Nanobody candidates against the DUF2267 domain-containing protein from Patescibacteria group

The nanobody in this study covers a helical surface of its target, the DUF2267 domain-containing protein from Patescibacteria group. That surface mixes greasy patches with charged side chains, both acidic and basic, so a binder has to satisfy both kinds of neighbor. Structures and outcomes alike were computed, not measured: each verdict on binding is a prediction that rests on a modeled interface, and whether any candidate really binds is unknown.

Target sequence: MMTTEERLRFIVTKVEQSPLPDPEKLKLYTAMREGIKACVMPVLLKNMSKEQLDRLNTHLDEVTPEKFVELVTSALRTPDVYTDMDELLGQVLDSYEKTLQEYHIID
Starting nanobody, the first reference: EVQLQESGGGLVQAGGSLRLSCAASGRTSSIFAVGWFRQAPGKEREFVAEILWSVGRAYYADSVKGRFTISRDNAKNTVYLQMNSLKPEDTAVYYCAAWGLYLLDYGYWGQGTQVTVSS

Numbering runs sequentially along each chain. In the starting model, CDR1 and CDR2 lay near target residues Glu5, Val12, Glu16 and Arg33, while CDR3 reached Leu8, Val40, Leu76 and Leu89. Each candidate below was compared with the reference of the moment, which changed only when a candidate was predicted to be better.

The first candidate carried two CDR3 mutations, Trp99→Arg and Leu103→Phe. In our computational screen, the pair was predicted to weaken binding, so the reference stayed. Trp99 had packed against the target's Arg33, and Leu103 had made only slight contact with Thr73. The variant's own pose was uncertain, but an arginine at 99 would probably have brought like charge toward Arg33.

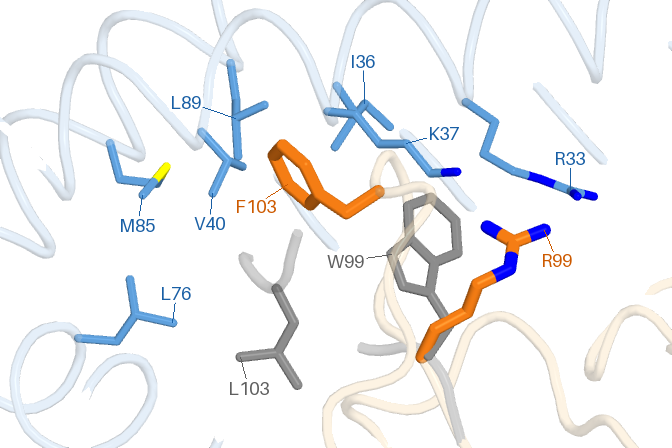
Trp99→Arg and Leu103→Phe laid onto the reference's pose, with the old side chains gray, the new ones orange and target residues including Arg33, Val40 and Leu76 blue. Here and below, any dashes link polar atoms that lie close in one sampled model; the text goes by what most predictions agree on, which may be fewer bonds.

The second candidate combined Ser29→Glu and Ser30→Gly in CDR1 with Leu101→Pro and Gly107→Pro in CDR3. Predicted affinity for the target was reduced, and the reference was kept. The backbone of Ser29 had hydrogen-bonded to the target's Arg9, and Leu101 had sat among Thr4, Glu5, Leu8 and Leu89. Proline is smaller and more rigid than leucine, which may have cost some of that packing, though four mutations came together and no reliable pose showed their new contacts.

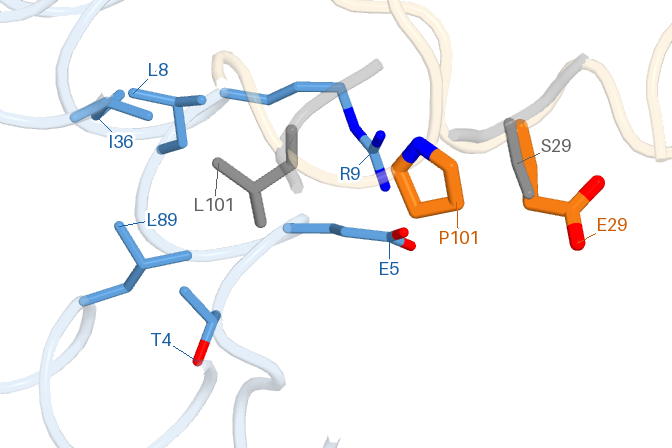
Ser29→Glu and Leu101→Pro laid onto the reference's pose, near target residues Glu5, Leu8, Arg9 and Leu89.

The third candidate brought Ser30→Gln, Arg57→Leu, Tyr102→Asn and Leu104→Tyr. As a result of these mutations, affinity toward the target was predicted to be lost in part, and the reference did not change. Arg57 in CDR2 had formed salt bridges with the target's Glu16 and Asp22, and Tyr102 had packed on Leu76, Tyr82, Met85 and Leu89 while hydrogen-bonding to Asp86. Leucine cannot make those salt bridges, a likely part of the cost, but the four effects cannot be separated.

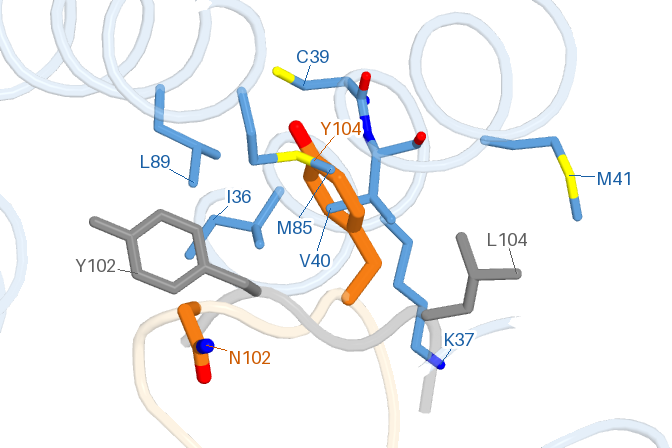
Tyr102→Asn and Leu104→Tyr laid onto the reference's pose, near target residues Lys37, Val40, Met85 and Leu89.

Next came Leu104→Phe with Asp105→Ile, neighbors in CDR3. In our computational screen, the pair was predicted to leave binding about unchanged, and the reference was retained. Leu104 had packed on the target's Val40, and Asp105 had lain close to Lys37 with little contact. Phenylalanine keeps position 104 hydrophobic, which may be why little changed, although the new contacts were not modeled with confidence.

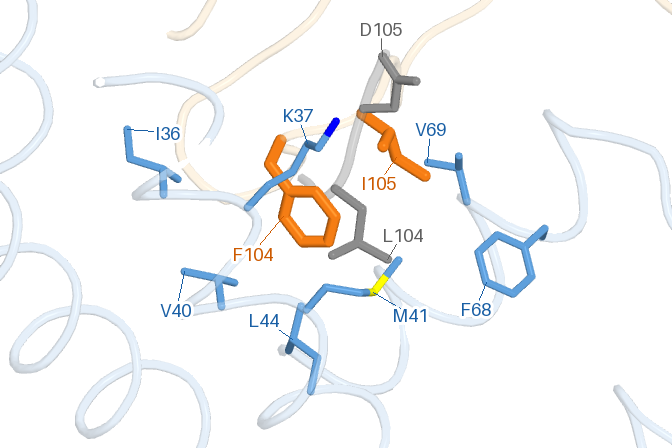
Leu104→Phe and Asp105→Ile near target residues Ile36, Lys37, Val40 and Leu44.

A single CDR1 mutation followed, Phe32→Tyr. Predicted affinity for the target was about unchanged, so the reference stayed in place. Phe32 had packed on Leu8, Val12 and Met32 of the target; Tyr32 made only light contact with Val12, Tyr29 and Arg33. That thinner contact would suggest a loss, so the contacts do not explain the result.

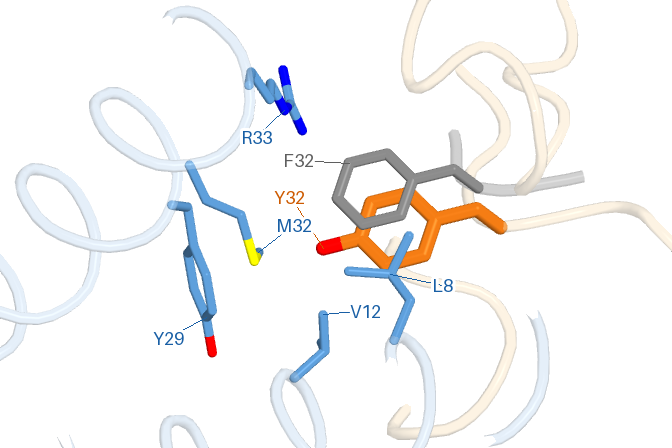
Phe32→Tyr near target residues Leu8, Val12, Tyr29 and Arg33.

Another single mutation, Tyr106→Leu in CDR3, came next. As a result, affinity toward the target was predicted to be partly lost, and the reference was unchanged. Tyr106 had only grazed the target's Val69, and the variant gave no trustworthy pose. So slight a contact does not account for the drop.

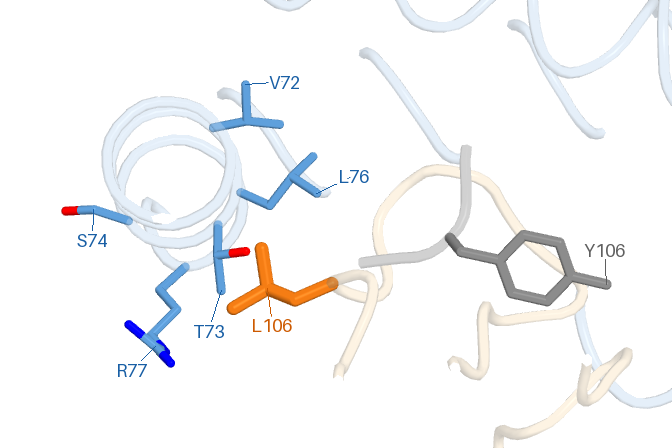
Tyr106→Leu laid onto the reference's pose, near target residues Val72, Thr73 and Leu76.

Val55→Phe put a larger side chain in CDR2. In our computational screen, it was predicted to weaken binding, and the reference was kept. Val55 had nestled against the target's Val12, Thr13 and Glu16. The phenyl ring was probably too bulky for the space valine had filled, though its placement was uncertain.

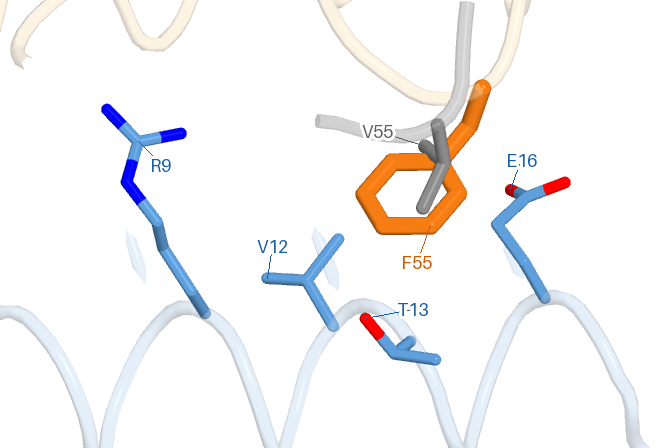
Val55→Phe near target residues Arg9, Val12, Thr13 and Glu16.

The next candidate paired Leu52→Phe in CDR2 with Tyr102→Thr in CDR3. Predicted affinity for the target was reduced, leaving the reference as it was. Leu52 had packed on the target's Tyr29, and Tyr102 had kept its broad contact with Leu76, Tyr82, Met85 and Leu89. Threonine lacks an aromatic ring and is too small to cover that patch, a plausible reason, though the partner mutation may have contributed.

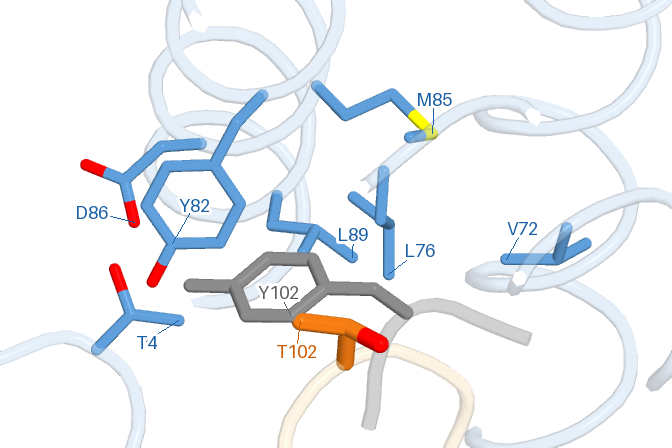
Tyr102→Thr near target residues Leu76, Tyr82, Met85, Asp86 and Leu89.

Ser30→Glu in CDR1 was then combined with Tyr106→Gln in CDR3. As a result of the two, affinity toward the target was predicted to be partly lost, and the reference held. Ser30 had lightly touched the target's Glu5 and Arg9, and Tyr106 had brushed Val69. A glutamate at 30 could have met repulsion from Glu5, but the pose was unclear and the share of each mutation is unknown.

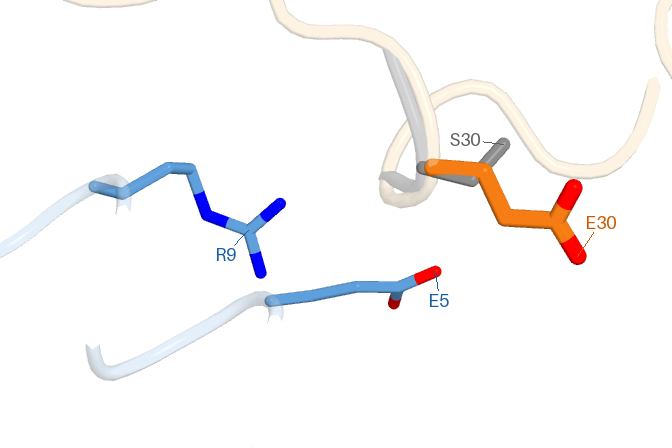
Ser30→Glu laid onto the reference's pose, near target residues Glu5 and Arg9.

A four-mutation candidate carried Ser54→Ala in CDR2 and Trp99→Glu, Leu103→Val and Leu104→Met in CDR3. In our computational screen, it was predicted to strengthen binding by a large margin, and it became the new reference. Glu99 replaced tryptophan's packing with a salt bridge to the target's Arg33, Met104 packed on Arg33, Ile36 and Lys37, and Ala54 packed on Arg9. In exchange, the salt bridge between the binder's Glu1 and the target's Arg77 was given up. Opposite charge at 99 is a likely contributor, but the gain belongs to the set.

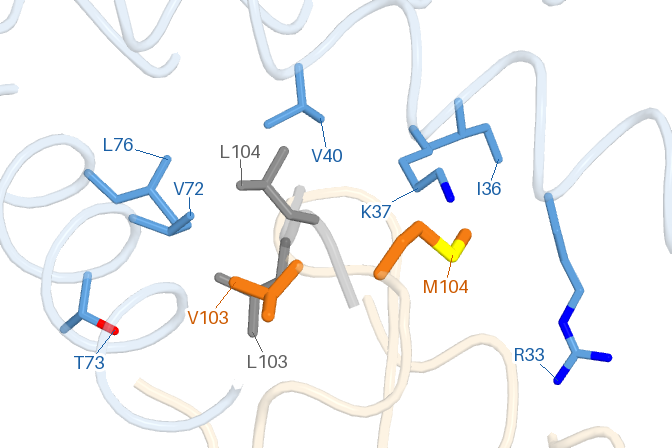
Leu103→Val and Leu104→Met near target residues Arg33, Ile36, Lys37 and Leu76.

On that background, Gly100→Ser and Leu101→Val were made together in CDR3. Predicted affinity for the target improved, and this candidate became the reference. Val101 kept its packing on the target's Leu8 but gave up contacts with Thr4, Glu5, Ile36 and Leu89, while Ser100 had no steady contact. Neighboring Tyr102 gained packing on Glu5 and Asp86, which may have compensated for the smaller side chain.

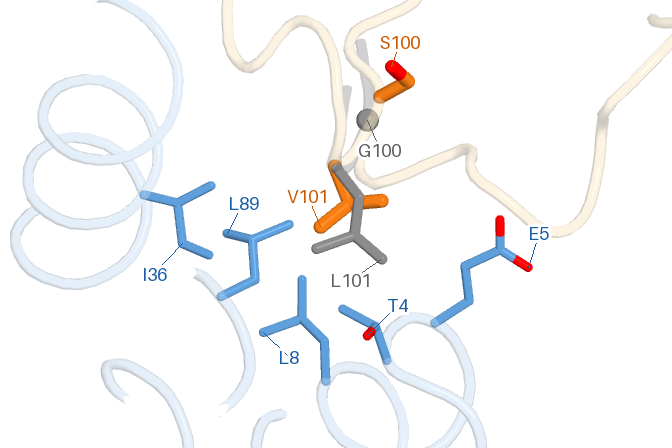
Gly100→Ser and Leu101→Val near target residues Glu5, Leu8, Ile36 and Leu89.

Ser30→Asn and Arg57→Ser followed, in CDR1 and CDR2. As a result, much of the affinity toward the target was predicted to be lost, and the reference stayed. Ser57 still hydrogen-bonded to the target's Glu16, but the salt bridges to Glu16 and Asp22 were gone; Asn30 lost its hold on Glu5, as did the binder's Arg27. Replacing a charged side chain with a neutral one probably hurt, though the two mutations were not separated.

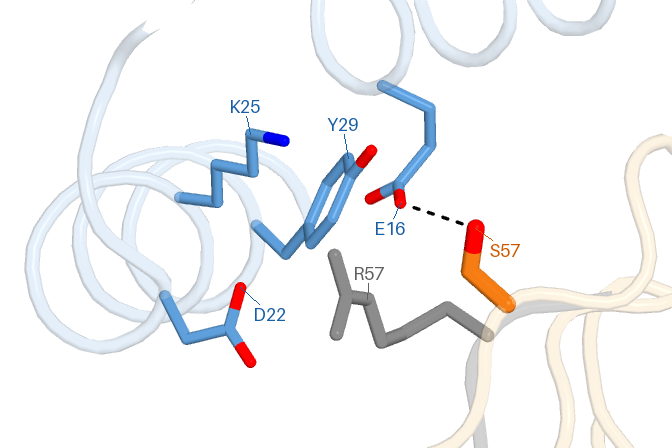
Arg57→Ser near target residues Glu16, Asp22, Lys25 and Tyr29.

Position 99 was then changed alone, Glu99→Arg. In our computational screen, this was predicted to weaken binding greatly, and the reference was kept. Glu99 had formed a salt bridge with the target's Arg33. Arginine reverses the charge, so attraction probably gave way to repulsion, although the new pose was not reliable.

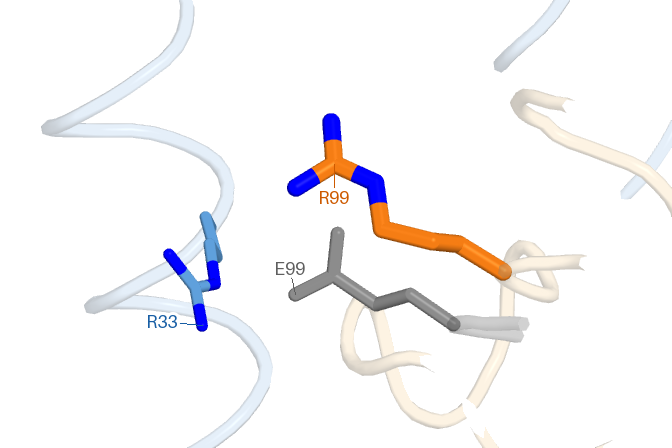
Glu99→Arg near the target's Arg33.

The next candidate joined Ile31→Val, Leu52→Val, Tyr59→His and Glu99→Gly. Predicted affinity for the target was greatly reduced, so the reference did not move. Val52 lost the packing on Tyr29, His59 only skimmed Leu26, and Gly99 made no steady contact where Glu99 had bridged to Arg33. Glycine has no charge to offer that arginine, a probable share of the loss among four mutations.

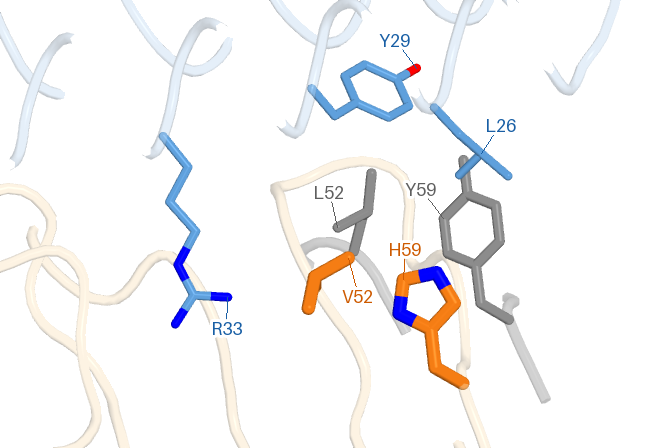
Leu52→Val and Tyr59→His near target residues Leu26, Tyr29 and Arg33.

Another quartet was Ile31→Arg, Phe32→Met, Tyr59→Gln and Tyr106→Phe. As a result of these, affinity toward the target was predicted to be largely lost, and the reference remained. Met32 kept packing on the target's Val12 but lost Leu8 and Arg33, while Gln59 still packed on Leu26. Losing the aromatic ring at 32 may have mattered, but the mutations cannot be told apart.

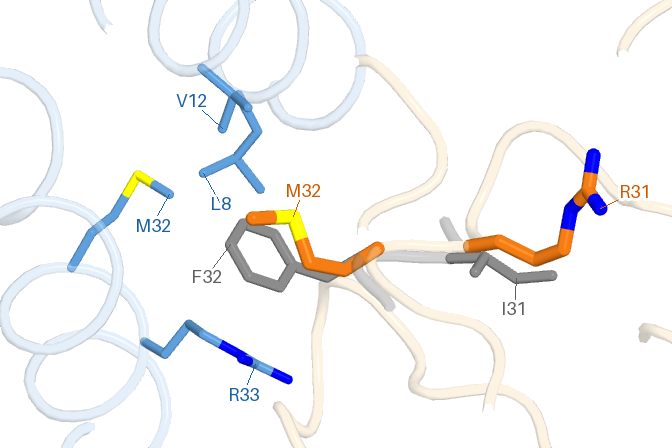
Ile31→Arg and Phe32→Met near target residues Leu8, Val12, Met32 and Arg33.

Glu50→Phe in CDR2 was paired with Gly107→Leu in CDR3. In our computational screen, the pair was predicted to weaken binding, and the reference was retained. Phe50 packed on the target's Leu26 but gave up the salt bridge with Arg33, and Leu107 added packing on Val69. The lost charge pairing probably outweighed the new greasy contacts.

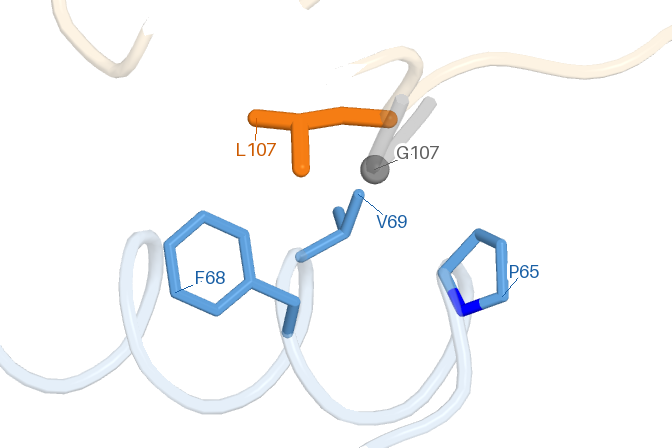
Gly107→Leu near target residues Pro65, Phe68 and Val69.

Tyr108→Gly removed a large side chain near the end of CDR3. Predicted affinity for the target improved, and the candidate became the reference. Tyr108 had only skimmed Thr73 and Leu76, and Gly108 made no steady contact. Elsewhere, the binder's Glu1 packed on Thr73, Glu99 added packing on Arg33, and Tyr102 hydrogen-bonded to Glu5. Why removing the ring should bring these gains is not clear from the contacts.

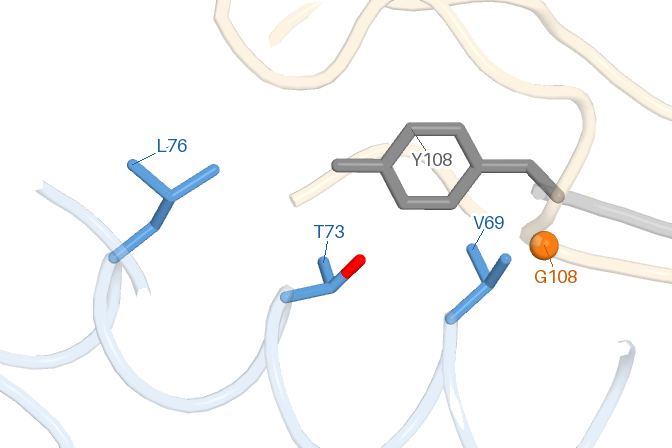
Tyr108→Gly near target residues Val69, Thr73 and Leu76.

Phe32→Asp then placed a charge in CDR1. As a result, much of the affinity toward the target was predicted to be lost, and the reference stood. Phe32 had packed on the target's Leu8, Val12 and Arg33. A small, charged aspartate is poorly suited to the greasy part of that site, which probably explains the loss, though no dependable pose was obtained.

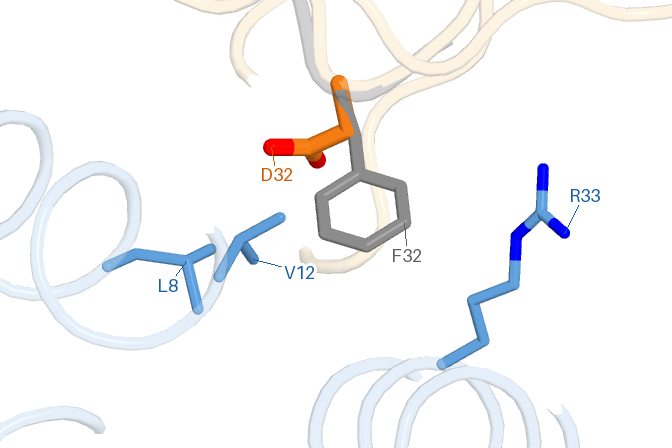
Phe32→Asp laid onto the reference's pose, near target residues Leu8, Val12 and Arg33.

The best design overall was therefore the Tyr108→Gly candidate, which also carried the mutations accepted before it. It was predicted to bind far better than the starting nanobody, through a confidently modeled interface.

Best design: EVQLQESGGGLVQAGGSLRLSCAASGRTSSIFAVGWFRQAPGKEREFVAEILWAVGRAYYADSVKGRFTISRDNAKNTVYLQMNSLKPEDTAVYYCAAESVYVMDYGGWGQGTQVTVSS

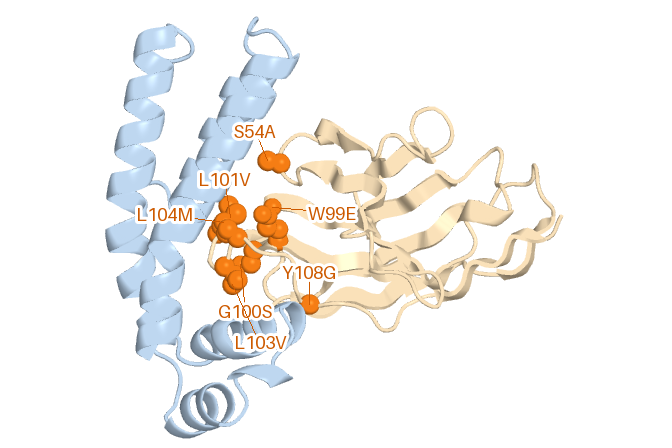
The whole complex, with the target pale blue, the binder pale orange and the side chains that differ from the start shown as orange spheres.

Taken together, the predictions favor a binder that answers this target's charges with opposite ones and fills its greasy patches with side chains of fitting size. Facing the target's Arg33, they favor acids at 50 and 99; arginine at 99 did poorly both alone and in company, while the evidence at 50 comes from a single pair. Facing Glu16 and Asp22, they favor arginine at 57, although its replacements were tested only alongside other mutations. Position 32 seems to call for an aromatic residue: tyrosine matched phenylalanine, while aspartate fared far worse. Tyrosine at 102 appears valuable for its ring and its hydrogen bonds to Glu5 and Asp86, though again its replacements came in combinations. Valine suits 55, where phenylalanine was unfavorable, and 101 accepted valine within a successful pair. Position 104 seems to want a hydrophobic side chain, with methionine part of the best design. Tyrosine is worth keeping at 106, and glycine at 108, even though direct contacts explain neither. The things to avoid are positive charge near Arg33, negative charge in the patch around Leu8 and Val12, and extra bulk at 55.